Reshaping a minibinder against a Chloroflexota methyltransferase

A loop lysine, set between an aspartate and a proline, marks the site studied here on a methyltransferase from Chloroflexota. The surface around it is mostly loops, with charged and nonpolar side chains close together. The structures and outcomes that follow all come from a model that predicts structure, and none was measured in a binding experiment.

Target sequence: MVQIQHELEEQINRVFAPEDEALRYALQASAEAGLPQINISPIEGKLLQFLALVSQARTILEIGTLGGYSGLWLARALPPDGRLITLEMNPQHASVARRVFEHAGVGERVEIRLGRALELLPALVDEGAGPFDLIFIDADKPPYPRYLDWALQLSHPGTIIVADNCLRDGRFIHEPVDEVTAGIVEYCRRITSDPRLFSLALNIDEGYRDGFTVTLVREG

Starting minibinder, 66 residues: ERVEDKYSEFELNKMMYDYVGSEFFSQEDFEKFVDYLNEHDIDIEDLLESITSDDLYDLMEELREQ

Folding the sequences together gives this model.
């Protein structure tokens, strides 16, 4: 069973989300710089690109840049005058991501903000940087409910909010055992109980044990 | 059992990133944390169930300063 599912995941990635030279460069640059090898899968990246294209996103916010792999999938969906703002705490990660975006030819569309997300998000509100058409959350998990608070302030009706690692092998609905699961349980409770939000989940990662939540901000 | 025999590098990195984010992701920070767990015979899952993110942050900072 597990071996058959692994082969299917590989086939799906190979056929539906092939990585080109720029995406392979992103992985290589991250590895050479010693960044943690915890990027989303190619099909998850393709889904982000798909959602951005379908929503005709012109402005995208990413919380958690790492080495720029997911940001590259997002930036590729933008029109030439579109903008991705991506938030990263670690200067080494941000430096790798800058090189990745420049190498891929999307550097003019990407702004990397260095700092703690909970400090940068209020600043984005204050400067009127939103609303964003798509918001991707993929950072530390305990503050996910607070990231949702800021994401909603930076949204308009029609905004798509995607969050990674929300399923955790079923832990999204059980009594939390640590601060990570507590953050995720509360995040999932909010996106499924707020009448202004229309949410689904996709178990498309880690052998179908984890994945994305996708939330549409509604008019009401 | 040593931490690196029980968990892959991916699993350890993901557990730490999920908890504290990217602040403590140099190779040196990671190695010091793994050494700490092994020296004290600590199960990382038990630790993460009993420690707050603030206390984990303080622990990681203390290890970095050694």
């Amino acid at each position: 069973m597990v071996q058959i599912q692994h082969e299917l995941e590989e086939q799906i990635n190979r056929v539906f989300a092939p990585e080109d030279e720029a995406l392979r460069y992103a992985l290589q640059a991250s590895a050479e710089a010693g960044l943690p090898q915890i990027n989303i899968s190619p099909i998850e990246g393709k889904l982000l690109q798909f959602l951005a294209l379908v929503s005709q996103a012109r402005t995208i916010l990413e919380i958690g840049t790492l080495g720029g792999y997911s940001g590259l999938w997002l930036a590729r969906a933008l029109p030439p005058d579109g903008r991705l703002i991506t938030l990263e705490m670690n200067p080494q990660h941000a430096s790798v991501a800058r090189r990745v975006f420049e190498h891929a030819g999307v550097g003019e569309r990407v702004e990397i903000r260095l700092g703690r997300a909970l400090e940068l998000l209020p600043a984005l509100v204050d400067e009127g940087a939103g609303p964003f058409d798509l918001i991707f959350i993929d950072a530390d998990k305990p503050p996910y409910p607070r990231y949702l608070d800021w994401a909603l302030q930076l949204s308009h009706p029609g905004t798509i909010i995607v969050a990674d690692n929300c399923l955790r092998d079923g832990r999204f609905i059980h009594e939390p055992v640590d601060e990570v699961t507590a953050g995720i349980v509360e995040y999932c409770r909010r996106i499924t109980s707020d009448p202004r939000l229309f949410s689904l989940a996709l178990n498309i990662d880690e052998g179908y044990r984890d994945g994305f939540t996708v939330t549409l901000v509604r008019e009401g | 059992e040593r931490v690196e025999d029980k968990y892959s590098e991916f699993e350890l990195n993901k557990m730490m990133y999920d908890y504290v984010g990217s602040e403590f992701f140099s190779q040196e920070d990671f190695e010091k944390f793994v050494d700490y767990l092994n020296e004290h015979d600590i199960d990382i899952e038990d630790l993460l169930e009993s420690i707050t993110s603030d206390d984990l942050y303080d622990l990681m900072e203390e290890l970095r300063e050694q």

In the starting design, the binder's first helix carries D18, which forms salt bridges with that lysine, target K141, and with target R168. In the loop that follows, binder S22 hydrogen bonds to target E88, binder E23 pairs with target R116, and binder F25 rests on target P36. Every replacement is made in the binder, and each mutant is built from the running best and compared with it.

Mutant 1 changes Y to F at position 19, Q to P at position 27 and D to N at position 29, and it ranks better. Binder F19 lies against target D178 and V180 as the tyrosine did, so that packing needs no hydroxyl. Binder P27 gains a contact with target G34, while position 29 still has no lasting partner. No replacement can be credited alone, and all three are carried forward.

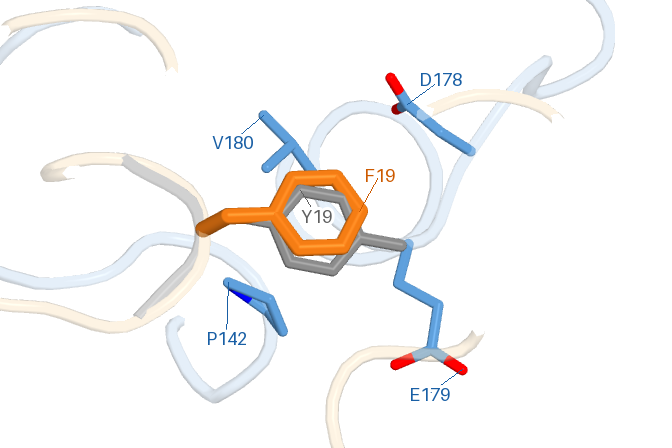
Y to F at position 19 beside target D178, E179 and V180, with the old side chain gray, the new one orange and target residues blue. Throughout, dashed lines are the polar contacts of just the one model drawn; the discussion ignores those that don't recur across predictions.

With F to I at position 10 and V to I at position 20, mutant 2 is predicted to bind better. Binder F10 packed against target I38, whereas I10 only grazes target Q37 and I38. Position 20 remains in faint contact with target D140. Elsewhere, binder F25 gains target H93, and binder K14 loses both a hydrogen bond to target N165 and its closeness to the like charge of target K141. These mixed shifts offer no clear cause. Mutant 2 becomes the running best.

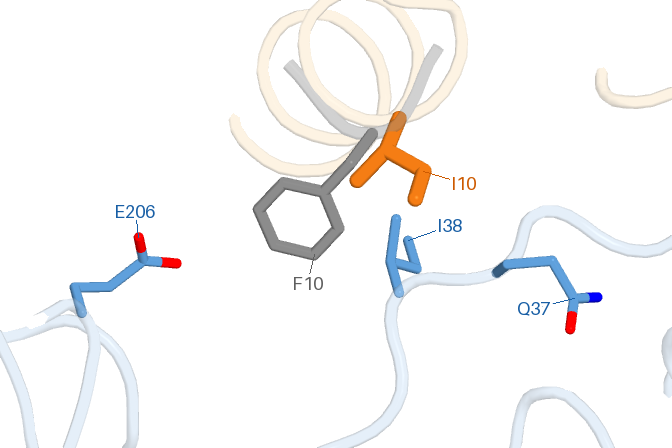
F to I at position 10, near target Q37, I38 and E206.

Mutant 3 combines E to M at position 23, P to Q at position 27 and L to R at position 48, and it ranks far worse. The model cannot place it reliably, so only the old contacts can be read. Binder E23 lay against target M89 and formed a salt bridge with target R116, while the other two positions hardly met the target. Methionine cannot supply that charge, which is a plausible cause.

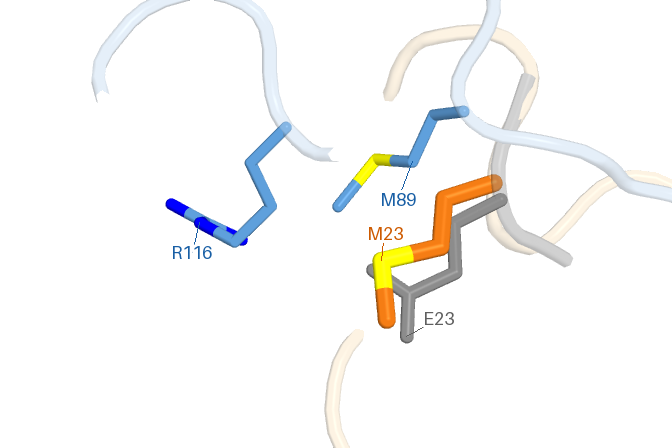
E to M at position 23, with target M89 and R116.

The modelled interaction gets weaker in mutant 4, which carries S to G at position 22 and E to V at position 49. Binder G22 keeps the backbone hydrogen bond to target N90 but has no hydroxyl to offer target E88. Position 49 skims target V177 and D178 with either side chain. The lost hydrogen bond, perhaps with the extra flexibility of glycine, is the likelier explanation.

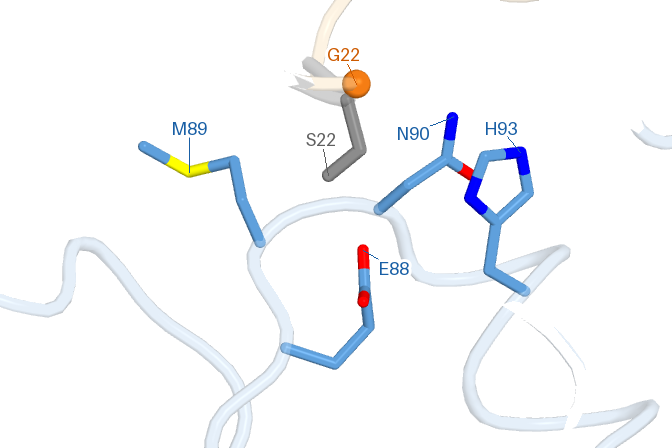
S to G at position 22, among target E88, M89, N90 and H93.

Mutant 5 brings N to H at position 13, D to L at position 18 and F to I at position 25, and the predicted effect is strongly negative. No dependable complex emerges. Binder N13 and F25 both lay against target P36, and binder D18 paired with target K141 and R168. Leucine resembles aspartate in shape but cannot balance those positive charges, making it the leading suspect.

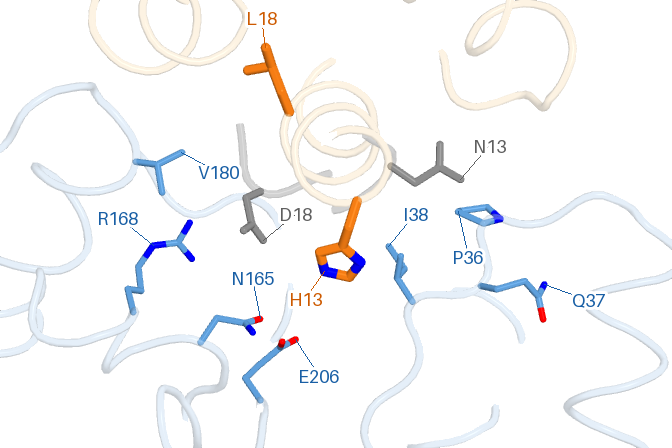
D to L at position 18 and N to H at position 13, laid onto the earlier design's pose near target P36, R168 and V180.

Changing S to N at position 22, L to D at position 48 and T to R at position 52 gives mutant 6, which is predicted to bind far worse. Its placement is uncertain. The larger asparagine may not fit where serine bonded to target E88, and binder D48 may put a negative charge too near target D178. Position 52 had only brushed target E179.

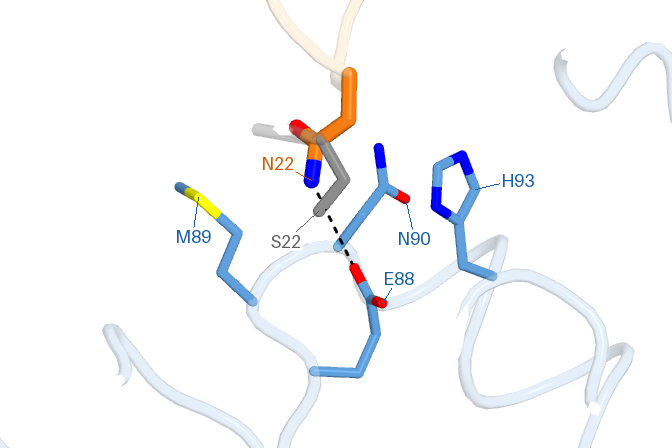
S to N at position 22, with target E88, M89, N90 and H93.

Mutant 7, with N to D at position 13 and F to R at position 25, ranks worse. Both new residues still touch target P36, and position 25 keeps its backbone hydrogen bond to target N90, though it loses target H93. One possible reason is that charged groups pay a price for shedding water beside a nonpolar proline ring.

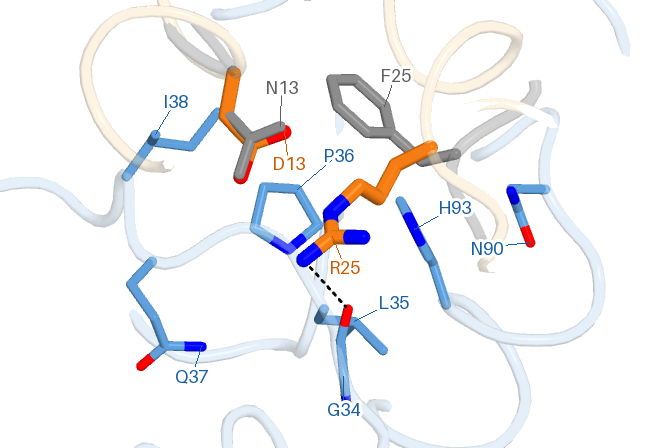
F to R at position 25 and N to D at position 13, around target P36, N90 and H93.

In mutant 8, I to N at position 10, P to V at position 27 and E to K at position 49 leave the ranking about the same. Binder N10 gains a hydrogen bond to the backbone of target Q37, binder V27 has no lasting contact, and binder K49 stays at the fringe. An added hydrogen bond need not bring a net gain, since polar groups also bond well to water. The running best is unchanged.

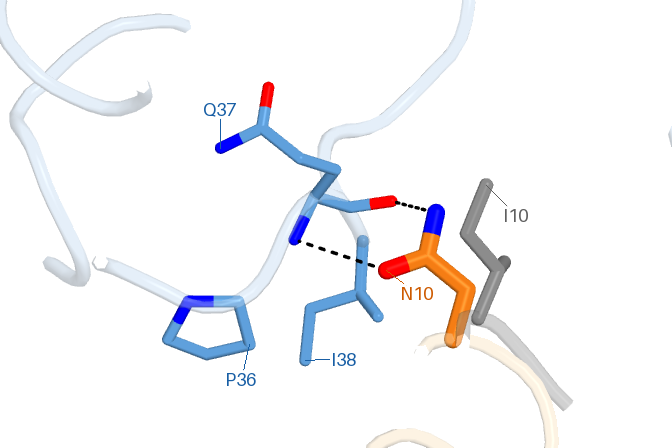
I to N at position 10, beside target P36, Q37 and I38.

Mutant 9 has I to K at position 10, F to N at position 19 and F to Y at position 25, and the predicted effect is roughly neutral. Binder Y25 adds target L35 to the contacts phenylalanine made. Binder N19 keeps target V180 but gives up target D178 and E179, and position 10 remains marginal. Gains and losses may cancel, or each may be small. Nothing is carried forward.

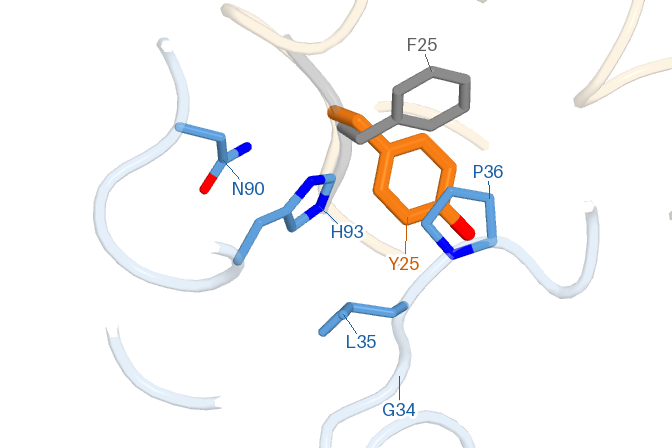
F to Y at position 25, near target L35, P36 and H93.

With D to G at position 18 and E to Q at position 23, in mutant 10, the modelled interaction gets much weaker. The binder has no trustworthy position on the target. The replacements remove the carboxylates that paired with target K141, R168 and R116, and glycine also tends to destabilize a helix. Together with mutants 3 and 5, this suggests that the acidic residues anchor the binder, although neither is changed alone.

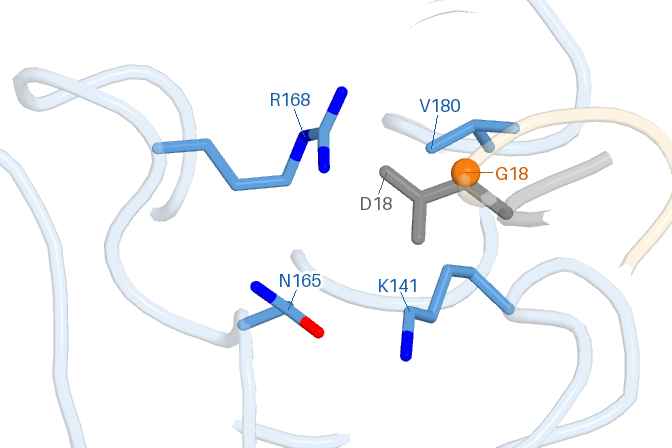
D to G at position 18, with target K141, N165, R168 and V180.

Mutant 11 changes T to Y at position 52 and S to I at position 53, and it is predicted to bind worse. Position 52 makes only glancing contact with target E179 either way. Binder I53 retains the backbone hydrogen bond to that glutamate but trades the serine's side-chain bond for packing. A carboxylate is probably better served by a hydroxyl than by a hydrocarbon. Binder F25 also loses touch with target H93.

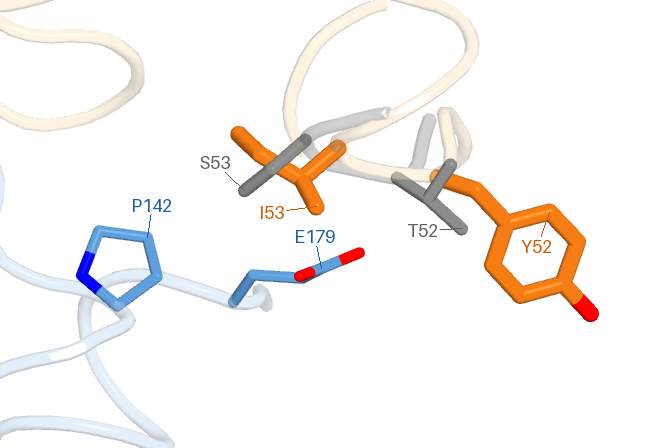
S to I at position 53 and T to Y at position 52, near target P142 and E179.

Mutant 12 carries N to Q at position 13, F to T at position 19 and F to L at position 25, and it ranks about level with the running best. Binder Q13 and L25 both preserve the packing against target P36, although L25 lacks the contacts with target H93 and N90. The smaller binder T19 only just reaches target V180, while binder E49 and T52 settle against target V177 and E179. The combination is tolerated but not kept.

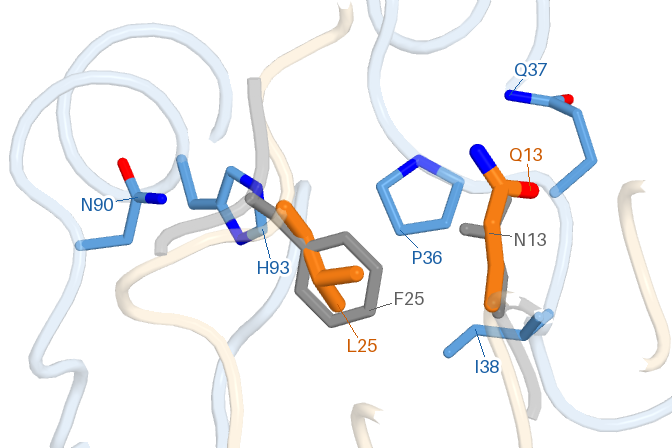
F to L at position 25 and N to Q at position 13, with target P36, N90 and H93.

For mutant 13, Y to S at position 17 and S to R at position 53 have a large negative predicted effect. The model finds no convincing arrangement. Binder Y17 covered target I38 and A139 and hydrogen bonded to the backbone of target D138, and serine is probably too short to do either. Arginine may also disrupt the bonds from position 53 to target E179, so the cause could be shared.

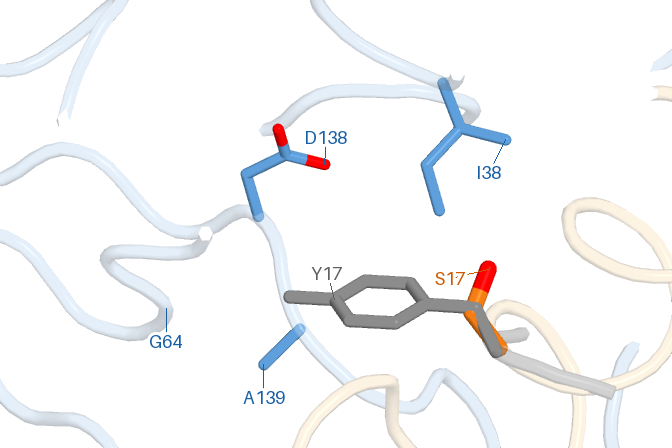
Y to S at position 17, laid onto the earlier design's pose among target I38, G64, D138 and A139.

Mutant 14 combines I to H at position 10, I to V at position 20 and F to Y at position 25, and it ranks worse. Yet binder H10 gains packing against target I38 and Y208 and a hydrogen bond to the latter, and binder Y25 again reaches target L35. Position 20 still grazes target D140. The contacts do not explain this result.

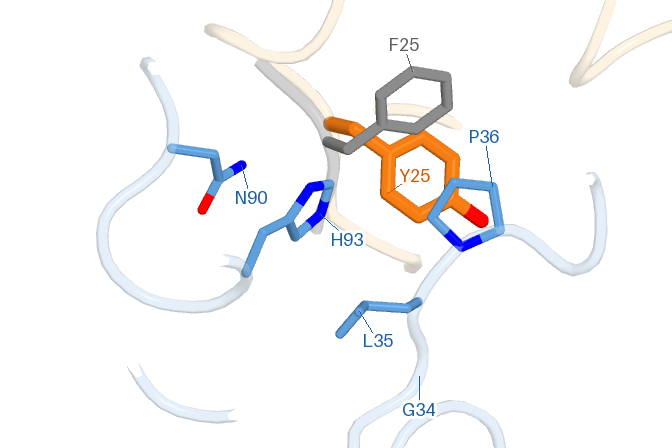
F to Y at position 25, alongside target G34, L35, P36 and H93.

With E to R at position 11, N to Q at position 13 and F to L at position 25, in mutant 15, the modelled interaction gets stronger. Binder Q13 and L25 sit against target P36, and position 25 again gives up target H93 and N90, so those contacts appear dispensable. Binder K14 regains its bond to target N165, close to target K141. Unlike mutant 12, this design keeps binder F19 and adds R11. Either difference could matter, though position 11 has no lasting target contact before or after. All three replacements enter the running best.

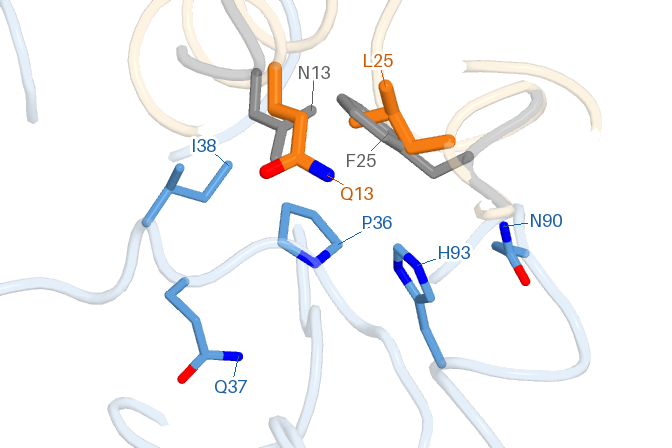
F to L at position 25 and N to Q at position 13, near target P36, Q37 and H93.

Mutant 16 changes E to S at position 1, E to K at position 9 and M to F at position 15, and it is predicted to bind worse. None of these positions holds a contact with the target in either design, so the interface offers no explanation. An effect on the binder's own fold or overall charge is possible.

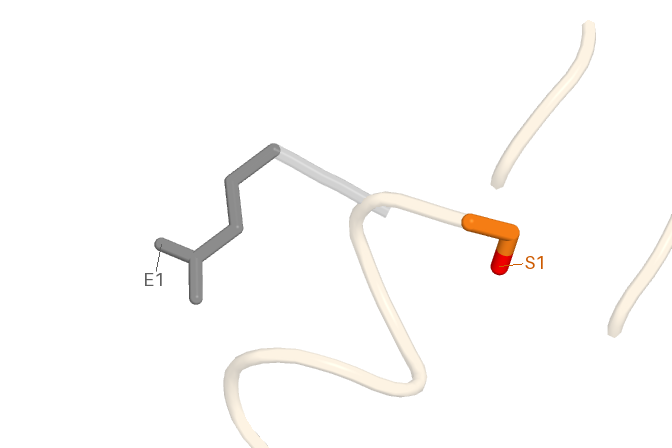
E to S at position 1, with the old binder laid onto the new pose and no target residue near enough to draw.

The best design overall is mutant 15, which ranks far better than the start and has a confidently predicted interface. Its new residues are I10, R11, Q13, F19, I20, L25, P27 and N29.

Final sequence: ERVEDKYSEIRLQKMMYDFIGSEFLSPENFEKFVDYLNEHDIDIEDLLESITSDDLYDLMEELREQ

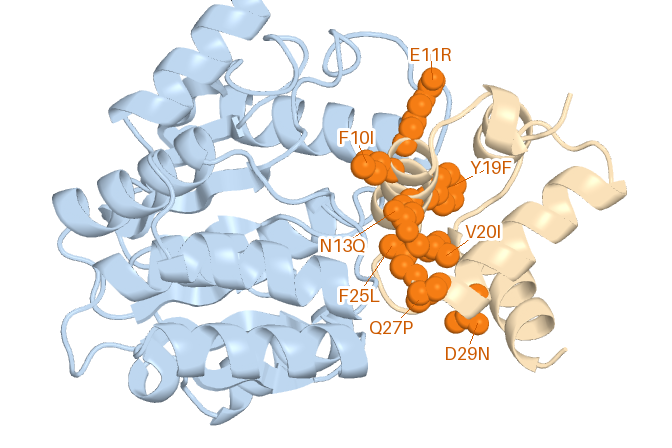
The whole final complex, with the target pale blue, the binder pale orange and side chains that differ from the start as orange spheres.

Against this target, the predictions favor acidic side chains at binder positions 18 and 23, the first facing target K141 and R168 and the second facing target R116, which binder Y57 also contacts in the final design. They favor tyrosine at position 17 against target I38 and A139, and small hydrogen bond donors, serines here, at positions 22 and 53 for target E88 and E179. Since the replacements always come in groups, each preference is an inference.

Around target P36, the predictions favor uncharged residues: an amide at position 13, and leucine or an aromatic ring at position 25. Phenylalanine suits position 19 beside target V180, though that position and position 10 accept varied side chains. What they suggest avoiding is removing the acidic anchors, shortening the tyrosine, replacing the serines, placing charges beside target P36, and choosing a replacement only because it adds contacts.